# Shaping a minibinder against a Legionella PFL_4709 family protein

The target is a Legionella integrating conjugative element protein of the PFL_4709 family, or possibly one domain of it: MMILFNSDLALSQIRSLKTIELFTLTTMPCSLGHYPVAVCLMDKKRLLDSTLDAELPPQLLQEIVKKSANDYRAFFNCELKAETYQLVYLPAVVFNGEAVMYGVSEIEKAVALWEVRHD

The starting design is a 69-residue minibinder: SDLPILPSDDPEIEAALRAGRVIPAGAFRAAFYLRLSDDPAVTRRLLRRRARRFERQYGVELDLDDDDD

Predicted structure:
């Protein structure tokens, strides 16, 4: 498990880091580093919707939305997940689905702080 | 039900969390949509209904993840 979620993390010997989820906004800076971070952009639907022109025929709007269906699906799943985690602040980094760190979106820093808590 | 909160090295965030202060205004609306009620089960139900209304409106199937009841 040499950093099972990011093979470049030879510096980390933390055997239990499995998932990293970042909940943030497109307007907030972040740095993912080398980590395989699942990112939830909590303002993404607002941005997707902004490309929809209400004056278009309904059939065309449906086709545009269908072409972005994966992005909409990811957003709604992110909403449900943030509710599952009971998040109260953004940015938020969730480790292994079991602990949260608020106010940090530089993932290398967040992981370093997480490692201190586990050592 | 709440996840353990790990400390960060930002004293302003730590103070806000200890005081029970909520998200800064810029992020506030996104978090408000997540907390539609004091009961998390009700909030999840309302979020799912919103997603289903979106599916009906645009004729899409979202196939949301299966961690709901």
């Amino acid at each position: 498990m040499m950093i099972l979620f990011n093979s470049d993390l030879a510096l980390s010997q933390i055997r239990s880091l499995k998932t990293i989820e970042l909940f943030t906004l497109t307007t907030m800076p972040c740095s993912l580093g080398h980590y395989p971070v699942a990112v939830c952009l909590m303002d993404k639907k607002r941005l997707l919707d902004s490309t929809l022109d209400a004056e278009l025929p309904p059939q065309l709007l449906q086709e545009i939305v269908k072409k972005s269906a994966n992005d909409y699906r990811a957003f709604f799943n992110c909403e449900l997940k943030a509710e599952t985690y009971q998040l109260v602040y953004l940015p938020a980094v969730v480790f292994n689905g079991e602990a949260v760190m608020y106010g940090v979106s530089e993932i290398e820093k967040a992981v370093a702080l997480w490692e201190v808590r586990h050592d | 039900s709440d996840l353990p909160i790990l400390p960060s090295d930002d004293p302003e965030i730590e103070a806000a969390l200890r005081a029970g202060r909520v998200i800064p205004a810029g992020a506030f609306r996104a978090a408000f949509y997540l907390r539609l009620s004091d009961d998390p089960a009700v909030t999840r139900r309302l979020l799912r209904r919103r997603a289903r209304r979106f599916e009906r409106q645009y004729g899409v199937e979202l196939d949301l993840d299966d961690d709901d009841d």

The site has two parts. The binder's N-terminal loop and first helix lie against the target's strands and loops, around Tyr89 and Val100 to Tyr102. Its second helix and the following loop cover a helical face of the target, running from Leu61 and Val65 past Tyr72 and Phe76 to Leu80 and Glu83. All structures and effects described here are computed, with predicted complexes judged at their interface, and none is measured. Each variant is made from the current lead, initially the starting design, and compared with it.

1. L62I is predicted to be neutral. The binder's Leu62, in the loop after helix 2, rests against the target's Tyr72, Arg73 and Phe76. Isoleucine keeps that packing, though the backbone hydrogen bond to Arg73 disappears. The patch seems to accept either shape of aliphatic side chain. The starting design remains the current lead.

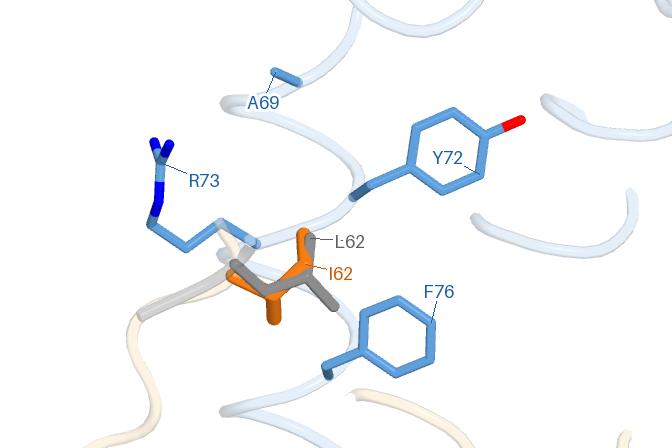
L62I beside the target's Ala69, Tyr72, Arg73 and Phe76, with the old side chain gray, the new one orange and target residues blue. The close-ups each come from a single predicted structure, whose polar contacts are dashed; the text goes by what most predictions agree on, which may be fewer bonds.

2. With R35I and L64V, computed binding is about the same, and neither is kept. The binder's Arg35 only grazes the target near Glu83 and Gln86, and isoleucine finds no steady partner. Shortening the binder's Leu64 to valine keeps the target's Phe76 in reach but gives up Leu80. New packing by the binder's Phe28 and Leu62 may offset that loss.

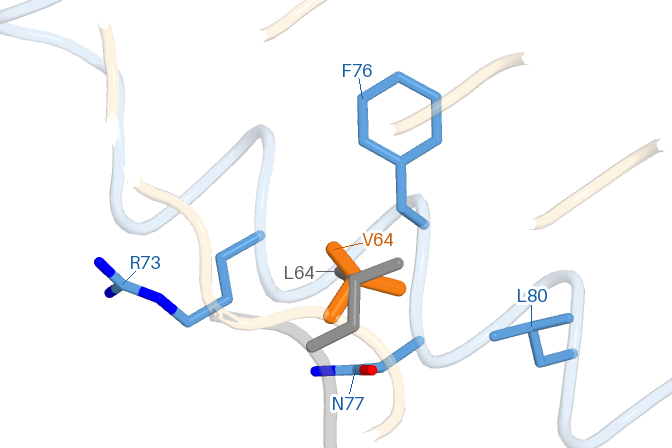
L64V with the target's Arg73, Phe76, Asn77 and Leu80.

3. L34Y and Q57E together are predicted to be neutral and are set aside. Binder position 34 makes no lasting contact as leucine or tyrosine. In helix 2, Gln57 merely brushes the target's Gln62, whereas glutamate forms a backbone hydrogen bond to it, to no evident advantage.

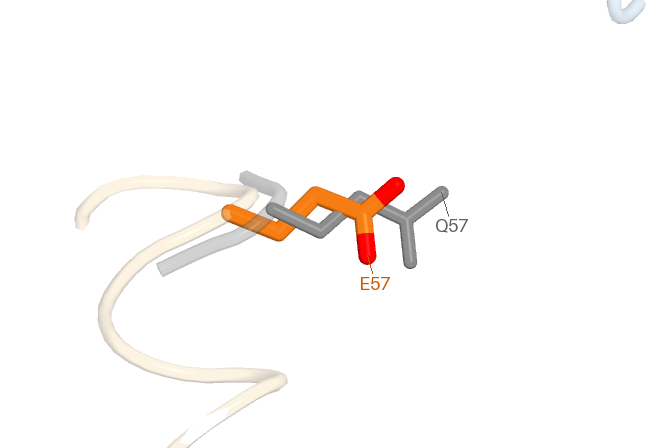
Q57E, with no target residue near enough to draw.

4. A30K leaves computed binding essentially unchanged, so the current lead stays. Neither alanine nor lysine at this binder loop position engages the target steadily. The pose does shift: the binder's Val22 reaches the target's Met101 and Trp114, while its Leu3 leaves Tyr85, Val94 and Glu98. This side of the interface apparently has comparable alternative arrangements.

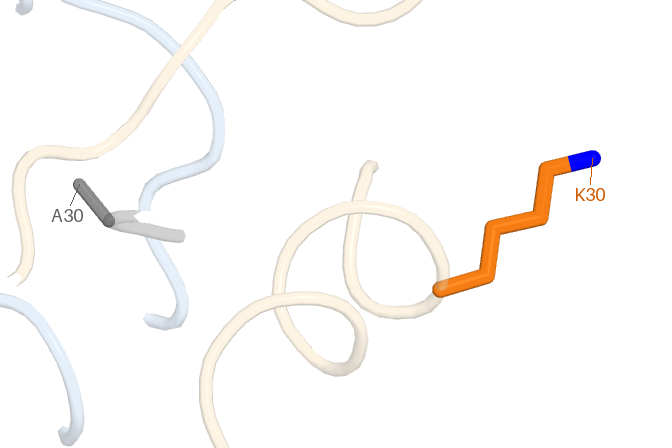
A30K, with the old binder laid onto the new pose and no target residue close enough to draw.

5. The variant with Y58Q and L64M is a far poorer predicted binder and is dropped. In the current lead, the binder's Tyr58 lies against the target's Leu61 and Val65, and its Leu64 against Phe76 and Leu80. The variant has no reliable pose. Replacing a broad ring with a polar amide could uncover a hydrophobic patch, but the methionine may contribute too.

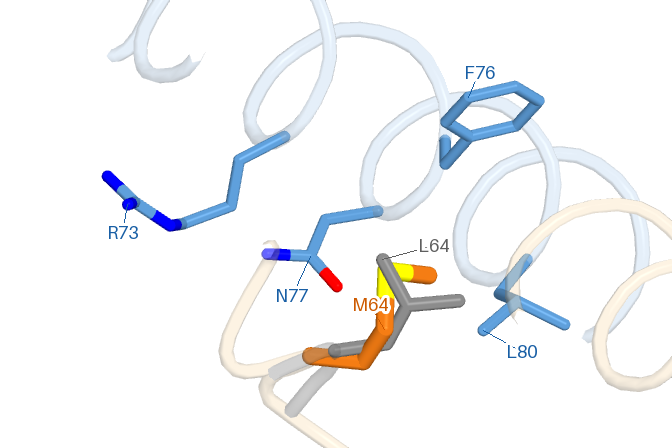
L64M with the target's Arg73, Phe76, Asn77 and Leu80.

6. L47M with R48F is predicted to be neutral and is not carried forward. Both sit in the binder's helix 2. Methionine preserves leucine's contacts with the target's Glu79, Leu80 and Glu83, and phenylalanine meets Leu80 as arginine does. Nonpolar surface seems sufficient here, whether it comes from a ring or an arginine's stalk.

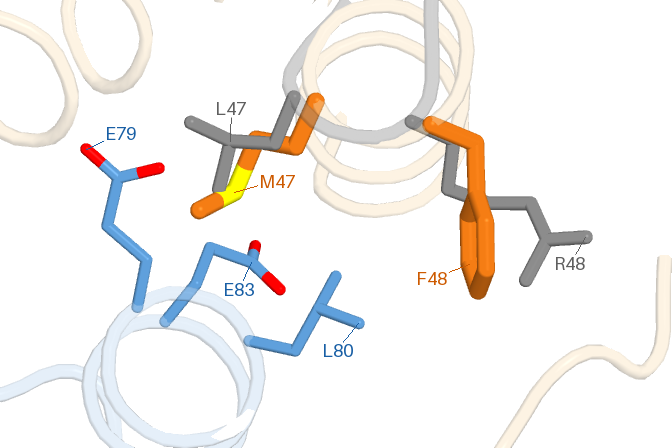
L47M and R48F with the target's Glu79, Leu80 and Glu83.

7. L62E makes computed binding go down sharply, and it is discarded. The binder's leucine covers the target's Tyr72, Arg73 and Phe76, but with glutamate the complex cannot be placed with confidence. Since isoleucine is tolerated, the likely problem is burying a carboxylate against aromatic rings, even with an arginine nearby.

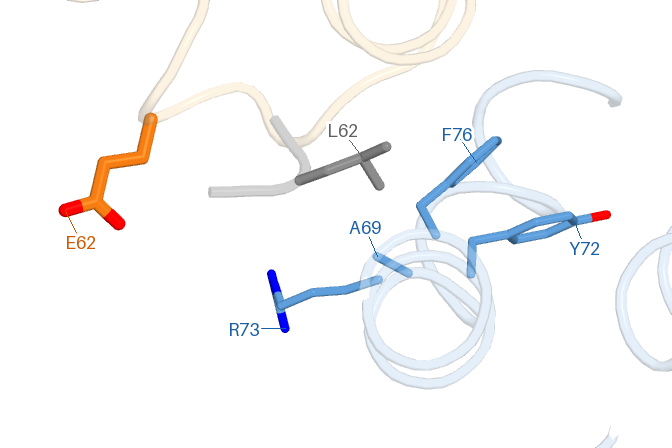
L62E laid onto the earlier design's pose, with the target's Ala69, Tyr72, Arg73 and Phe76.

8. P7R and T43S give a better predicted binder, which becomes the current lead. In the binder's helix 2, Ser43 retains threonine's contact with the target's Glu83 and adds a hydrogen bond to it, a natural pairing of hydroxyl and carboxylate. Position 7 stays marginal, brushing the target's Met101 as proline and Tyr102 as arginine. Its loop rearranges, however, bringing the binder's Ile5 onto Met101 and Leu6 onto Tyr102. Either substitution could account for the gain.

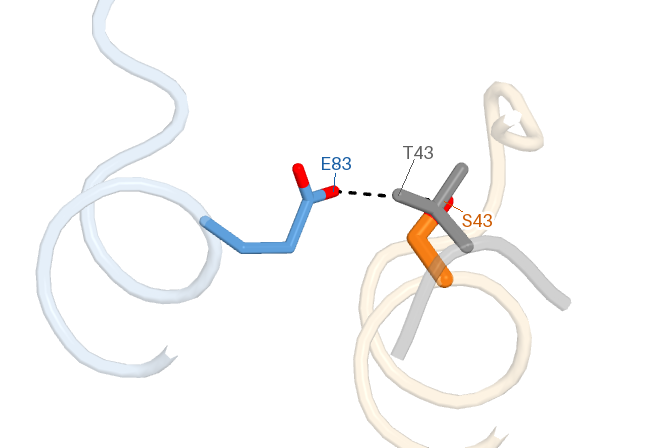
T43S with the target's Glu83.

9. L3F with E61S is predicted to be deleterious, and the pair is left behind. Binder position 3 has no steady contact before or after, and position 61 only skims the target's Arg73 as either residue. The pose shifts, separating the binder's Ile5 from the target's Met101, and its Ile13 and Val22 from Tyr89. Those losses may matter, but local contacts do not show which substitution causes them.

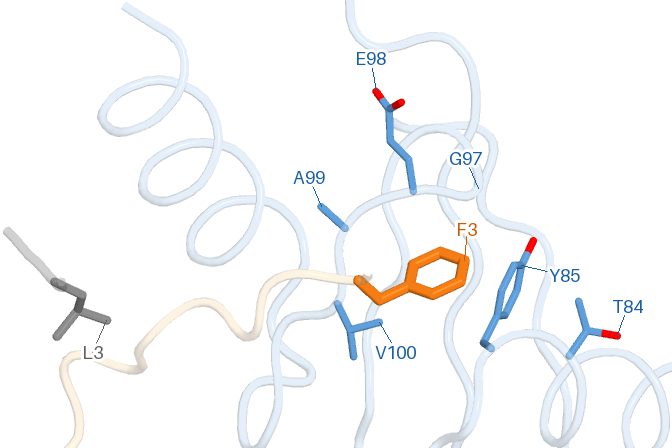
L3F, with the old binder laid onto the new pose, near the target's Thr84, Tyr85 and Gly97 to Val100.

10. Computed binding goes down steeply with Y58E and D63M, which are not kept. The binder's Tyr58 spans the target's Leu52, Leu61 and Val65, while glutamate reaches only Val65. Position 63 remains at the fringe of the target's Arg73, and the binder's Leu64 loses Arg73 and Phe76. Trading a ring for a charge on a greasy patch is the likelier cause, though it is not tested alone.

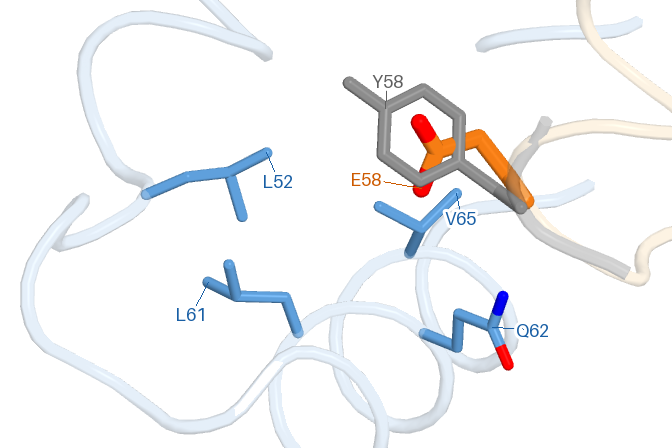
Y58E with the target's Leu52, Leu61, Gln62 and Val65.

11. L36A and L62D make a much poorer predicted binder, so the current lead holds. The binder's Leu36 has only a glancing contact with the target's Glu83 to lose. Asp62 forms a salt bridge with the target's Arg73 but gives up leucine's packing against Tyr72 and Phe76. Taken with L62E, this suggests that an ion pair cannot replace hydrophobic cover here, although L36A may share the cost.

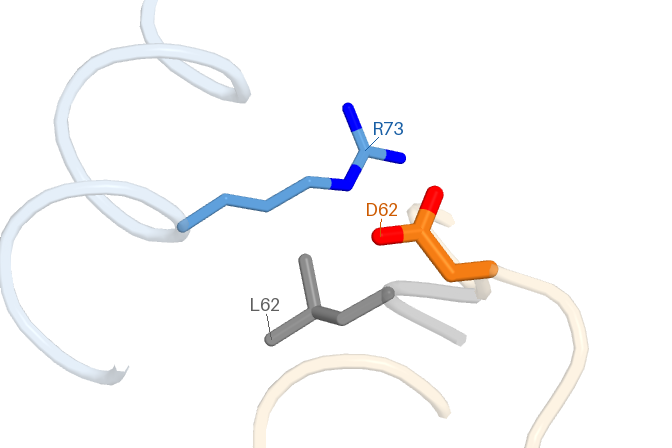
L62D, with the old binder laid onto the new pose, beside the target's Arg73.

12. R29I with E61R is predicted to be beneficial, and both enter the current lead. In the binder's central loop, Ile29 exchanges arginine's salt bridge with the target's Glu83 for nonpolar contact with Ala82. Position 61 goes from grazing the target's Arg73 to having no steady partner. Farther off, the binder's Ile5 gains the target's Val104 and Ala110. Exposed salt bridges are often worth little, so the trade at 29 could help, but the two effects cannot be separated.

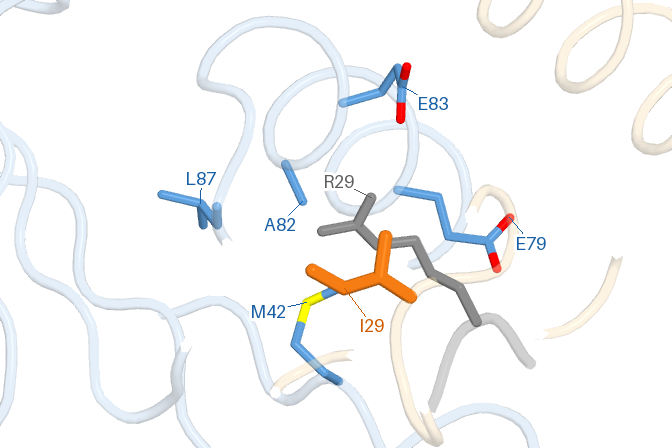
R29I with the target's Met42, Glu79, Ala82, Glu83 and Leu87.

13. F28L and Y58F are predicted to be strongly deleterious and are discarded. The binder's Phe28 nestles among the target's Leu25, Asp43, Arg46 and Leu90, while its Tyr58 covers Leu52, Leu61 and Val65. No dependable pose emerges for the variant. Leucine may underfill the first site, or the tyrosine hydroxyl may matter at the second. Conservative as both substitutions look, the pair is not tolerated.

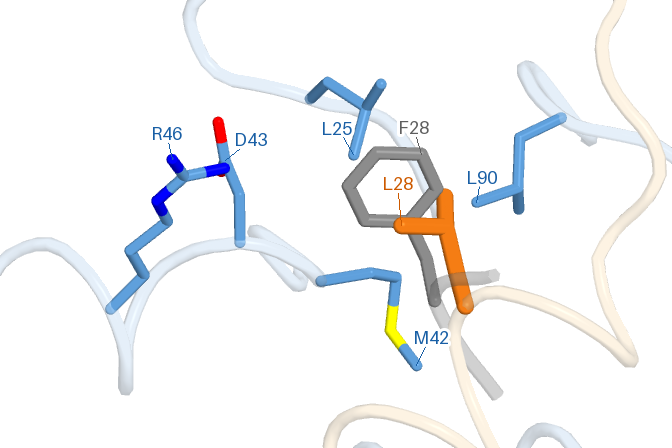
F28L with the target's Leu25, Met42, Asp43, Arg46 and Leu90.

14. V22P yields a poorer predicted binder and is not retained. The binder's Val22, in the loop after helix 1, contacts the target's Tyr89 and Tyr102, and proline holds neither. The pose shifts, with the binder's Ile5 leaving the target's Met101, Val104 and Ala110 as Leu3 returns to its starting site. Proline's constrained backbone probably keeps this loop from settling against the tyrosines.

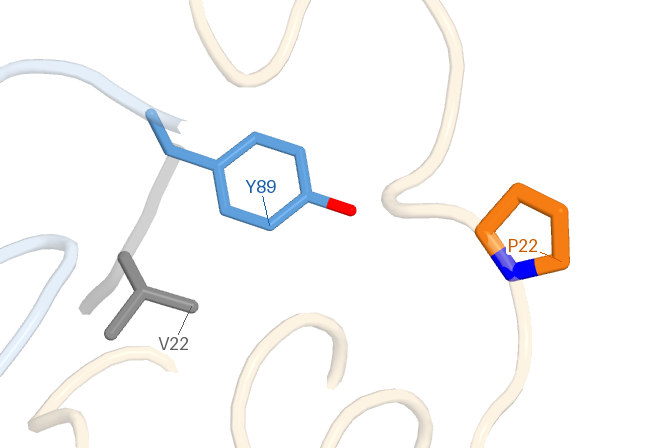
V22P, with the old binder laid onto the new pose, beside the target's Tyr89.

15. With R7L, computed binding goes up, and the variant becomes the current lead. The binder's Arg7 now sits close to the target's Arg117, like charge against like. Leucine instead tucks against the target's Ala99, Met101, Trp114 and Arg117, and its backbone hydrogen-bonds to Val100 and Arg117. This is largely the site Leu6 occupies in the starting design. Relieving repulsion and filling a hydrophobic patch plausibly outweigh the contacts the binder's Ile5 loses.

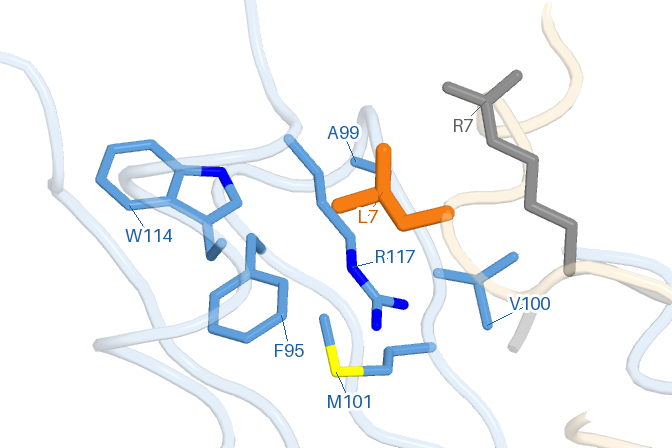
R7L, with the old binder laid onto the new pose, among the target's Phe95, Ala99, Val100, Met101, Trp114 and Arg117.

16. P24A is predicted to be highly deleterious and is dropped. The binder's Pro24 only brushes the target's Val88 and Tyr89, and alanine still brushes Tyr89, so direct contacts explain little. The pose shifts, and the binder's Leu7 loses the target's Trp114 and its hydrogen bond to Arg117. Proline may be holding the loop in a shape that positions other residues.

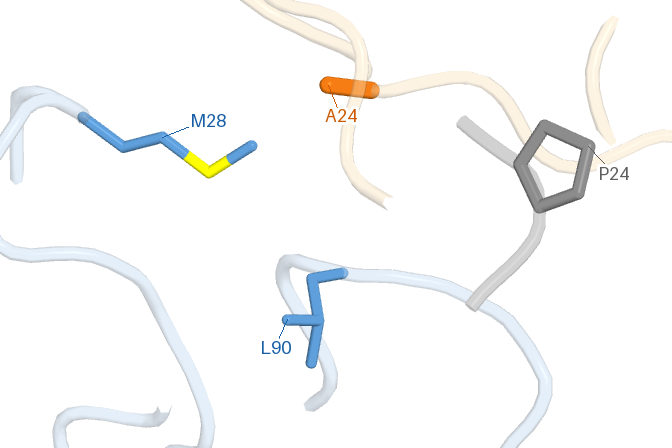
P24A, with the old binder laid onto the new pose, near the target's Met28 and Leu90.

17. Q57W makes little difference to computed binding, and the current lead stands. The binder's Gln57 has a backbone hydrogen bond to the target's Gln62, which tryptophan replaces with only a faint contact. Gains and losses elsewhere appear to balance. As with Q57E, this position seems too peripheral for its side chain to matter much.

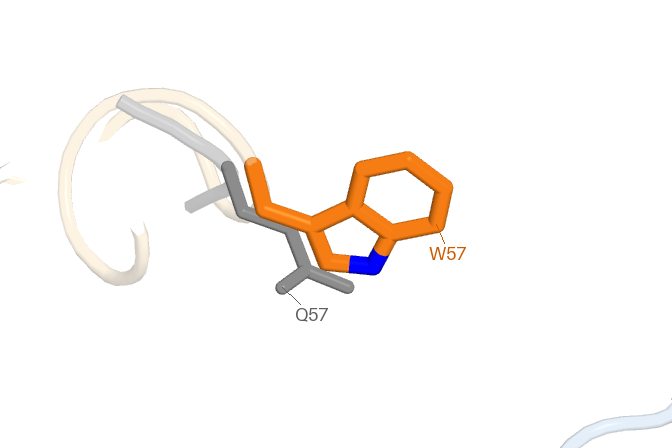
Q57W, with no target residue within drawing range.

18. R44Y sends computed binding far down and is not kept. In the binder's helix 2, Arg44 lies along the target's Glu83 and Thr84. Tyrosine keeps Glu83 but exchanges Thr84 for Leu80, and the binder's distant Pro4 loses the target's Ala99 and Val100. A flexible cation probably suits this acidic, polar spot better than a rigid ring, though the local changes hardly explain so large a drop.

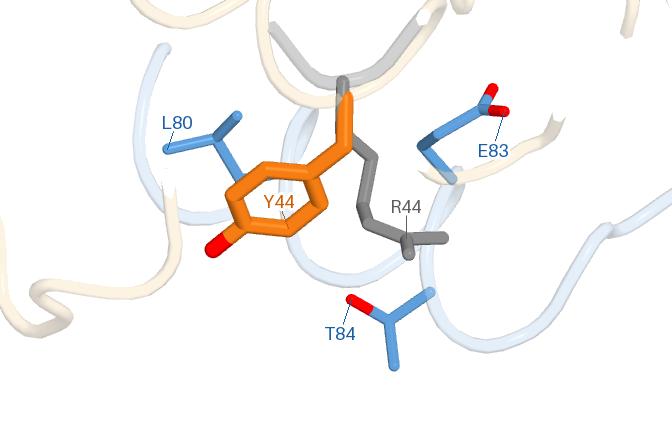
R44Y with the target's Leu80, Glu83 and Thr84.

The best design overall comes from variant 15 and carries P7L (by way of arginine), R29I, T43S and E61R: SDLPILLSDDPEIEAALRAGRVIPAGAFIAAFYLRLSDDPAVSRRLLRRRARRFERQYGVRLDLDDDDD

It is a far better predicted binder than the starting design, and its interface is modelled with confidence.

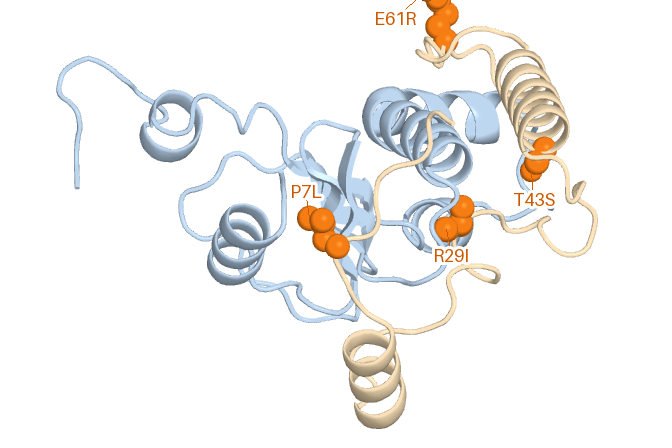
The whole final complex, with the target pale blue, the binder pale orange and side chains that differ from the start as orange spheres.

The predictions favor hydrophobic anchors on both parts of this site. Near the strands, they favor leucine at binder position 7, against the target's Met101 and Trp114, with the adjoining backbone free to pair with Val100. They also favor keeping the binder's Val22 beside the target's Tyr89, and Pro24, probably for loop shape. On the helical face, binder position 62 needs an aliphatic residue, leucine or isoleucine, over the target's Tyr72 and Phe76. The binder's Phe28 and Tyr58 are best retained, although each is only replaced alongside another substitution, and its Phe54 makes broad contact but is untested.

Around the target's Ala82 and Glu83, the predictions favor arginine at binder position 44 and, on evidence from paired substitutions, serine at 43 and isoleucine at 29. Binder positions 30, 34, 35, 47, 48 and 57 tolerate the changes tried. The things to avoid are acidic side chains on the hydrophobic patches, a positive charge next to the target's Arg117, tyrosine at binder position 44, and adding proline at 22 or removing it at 24.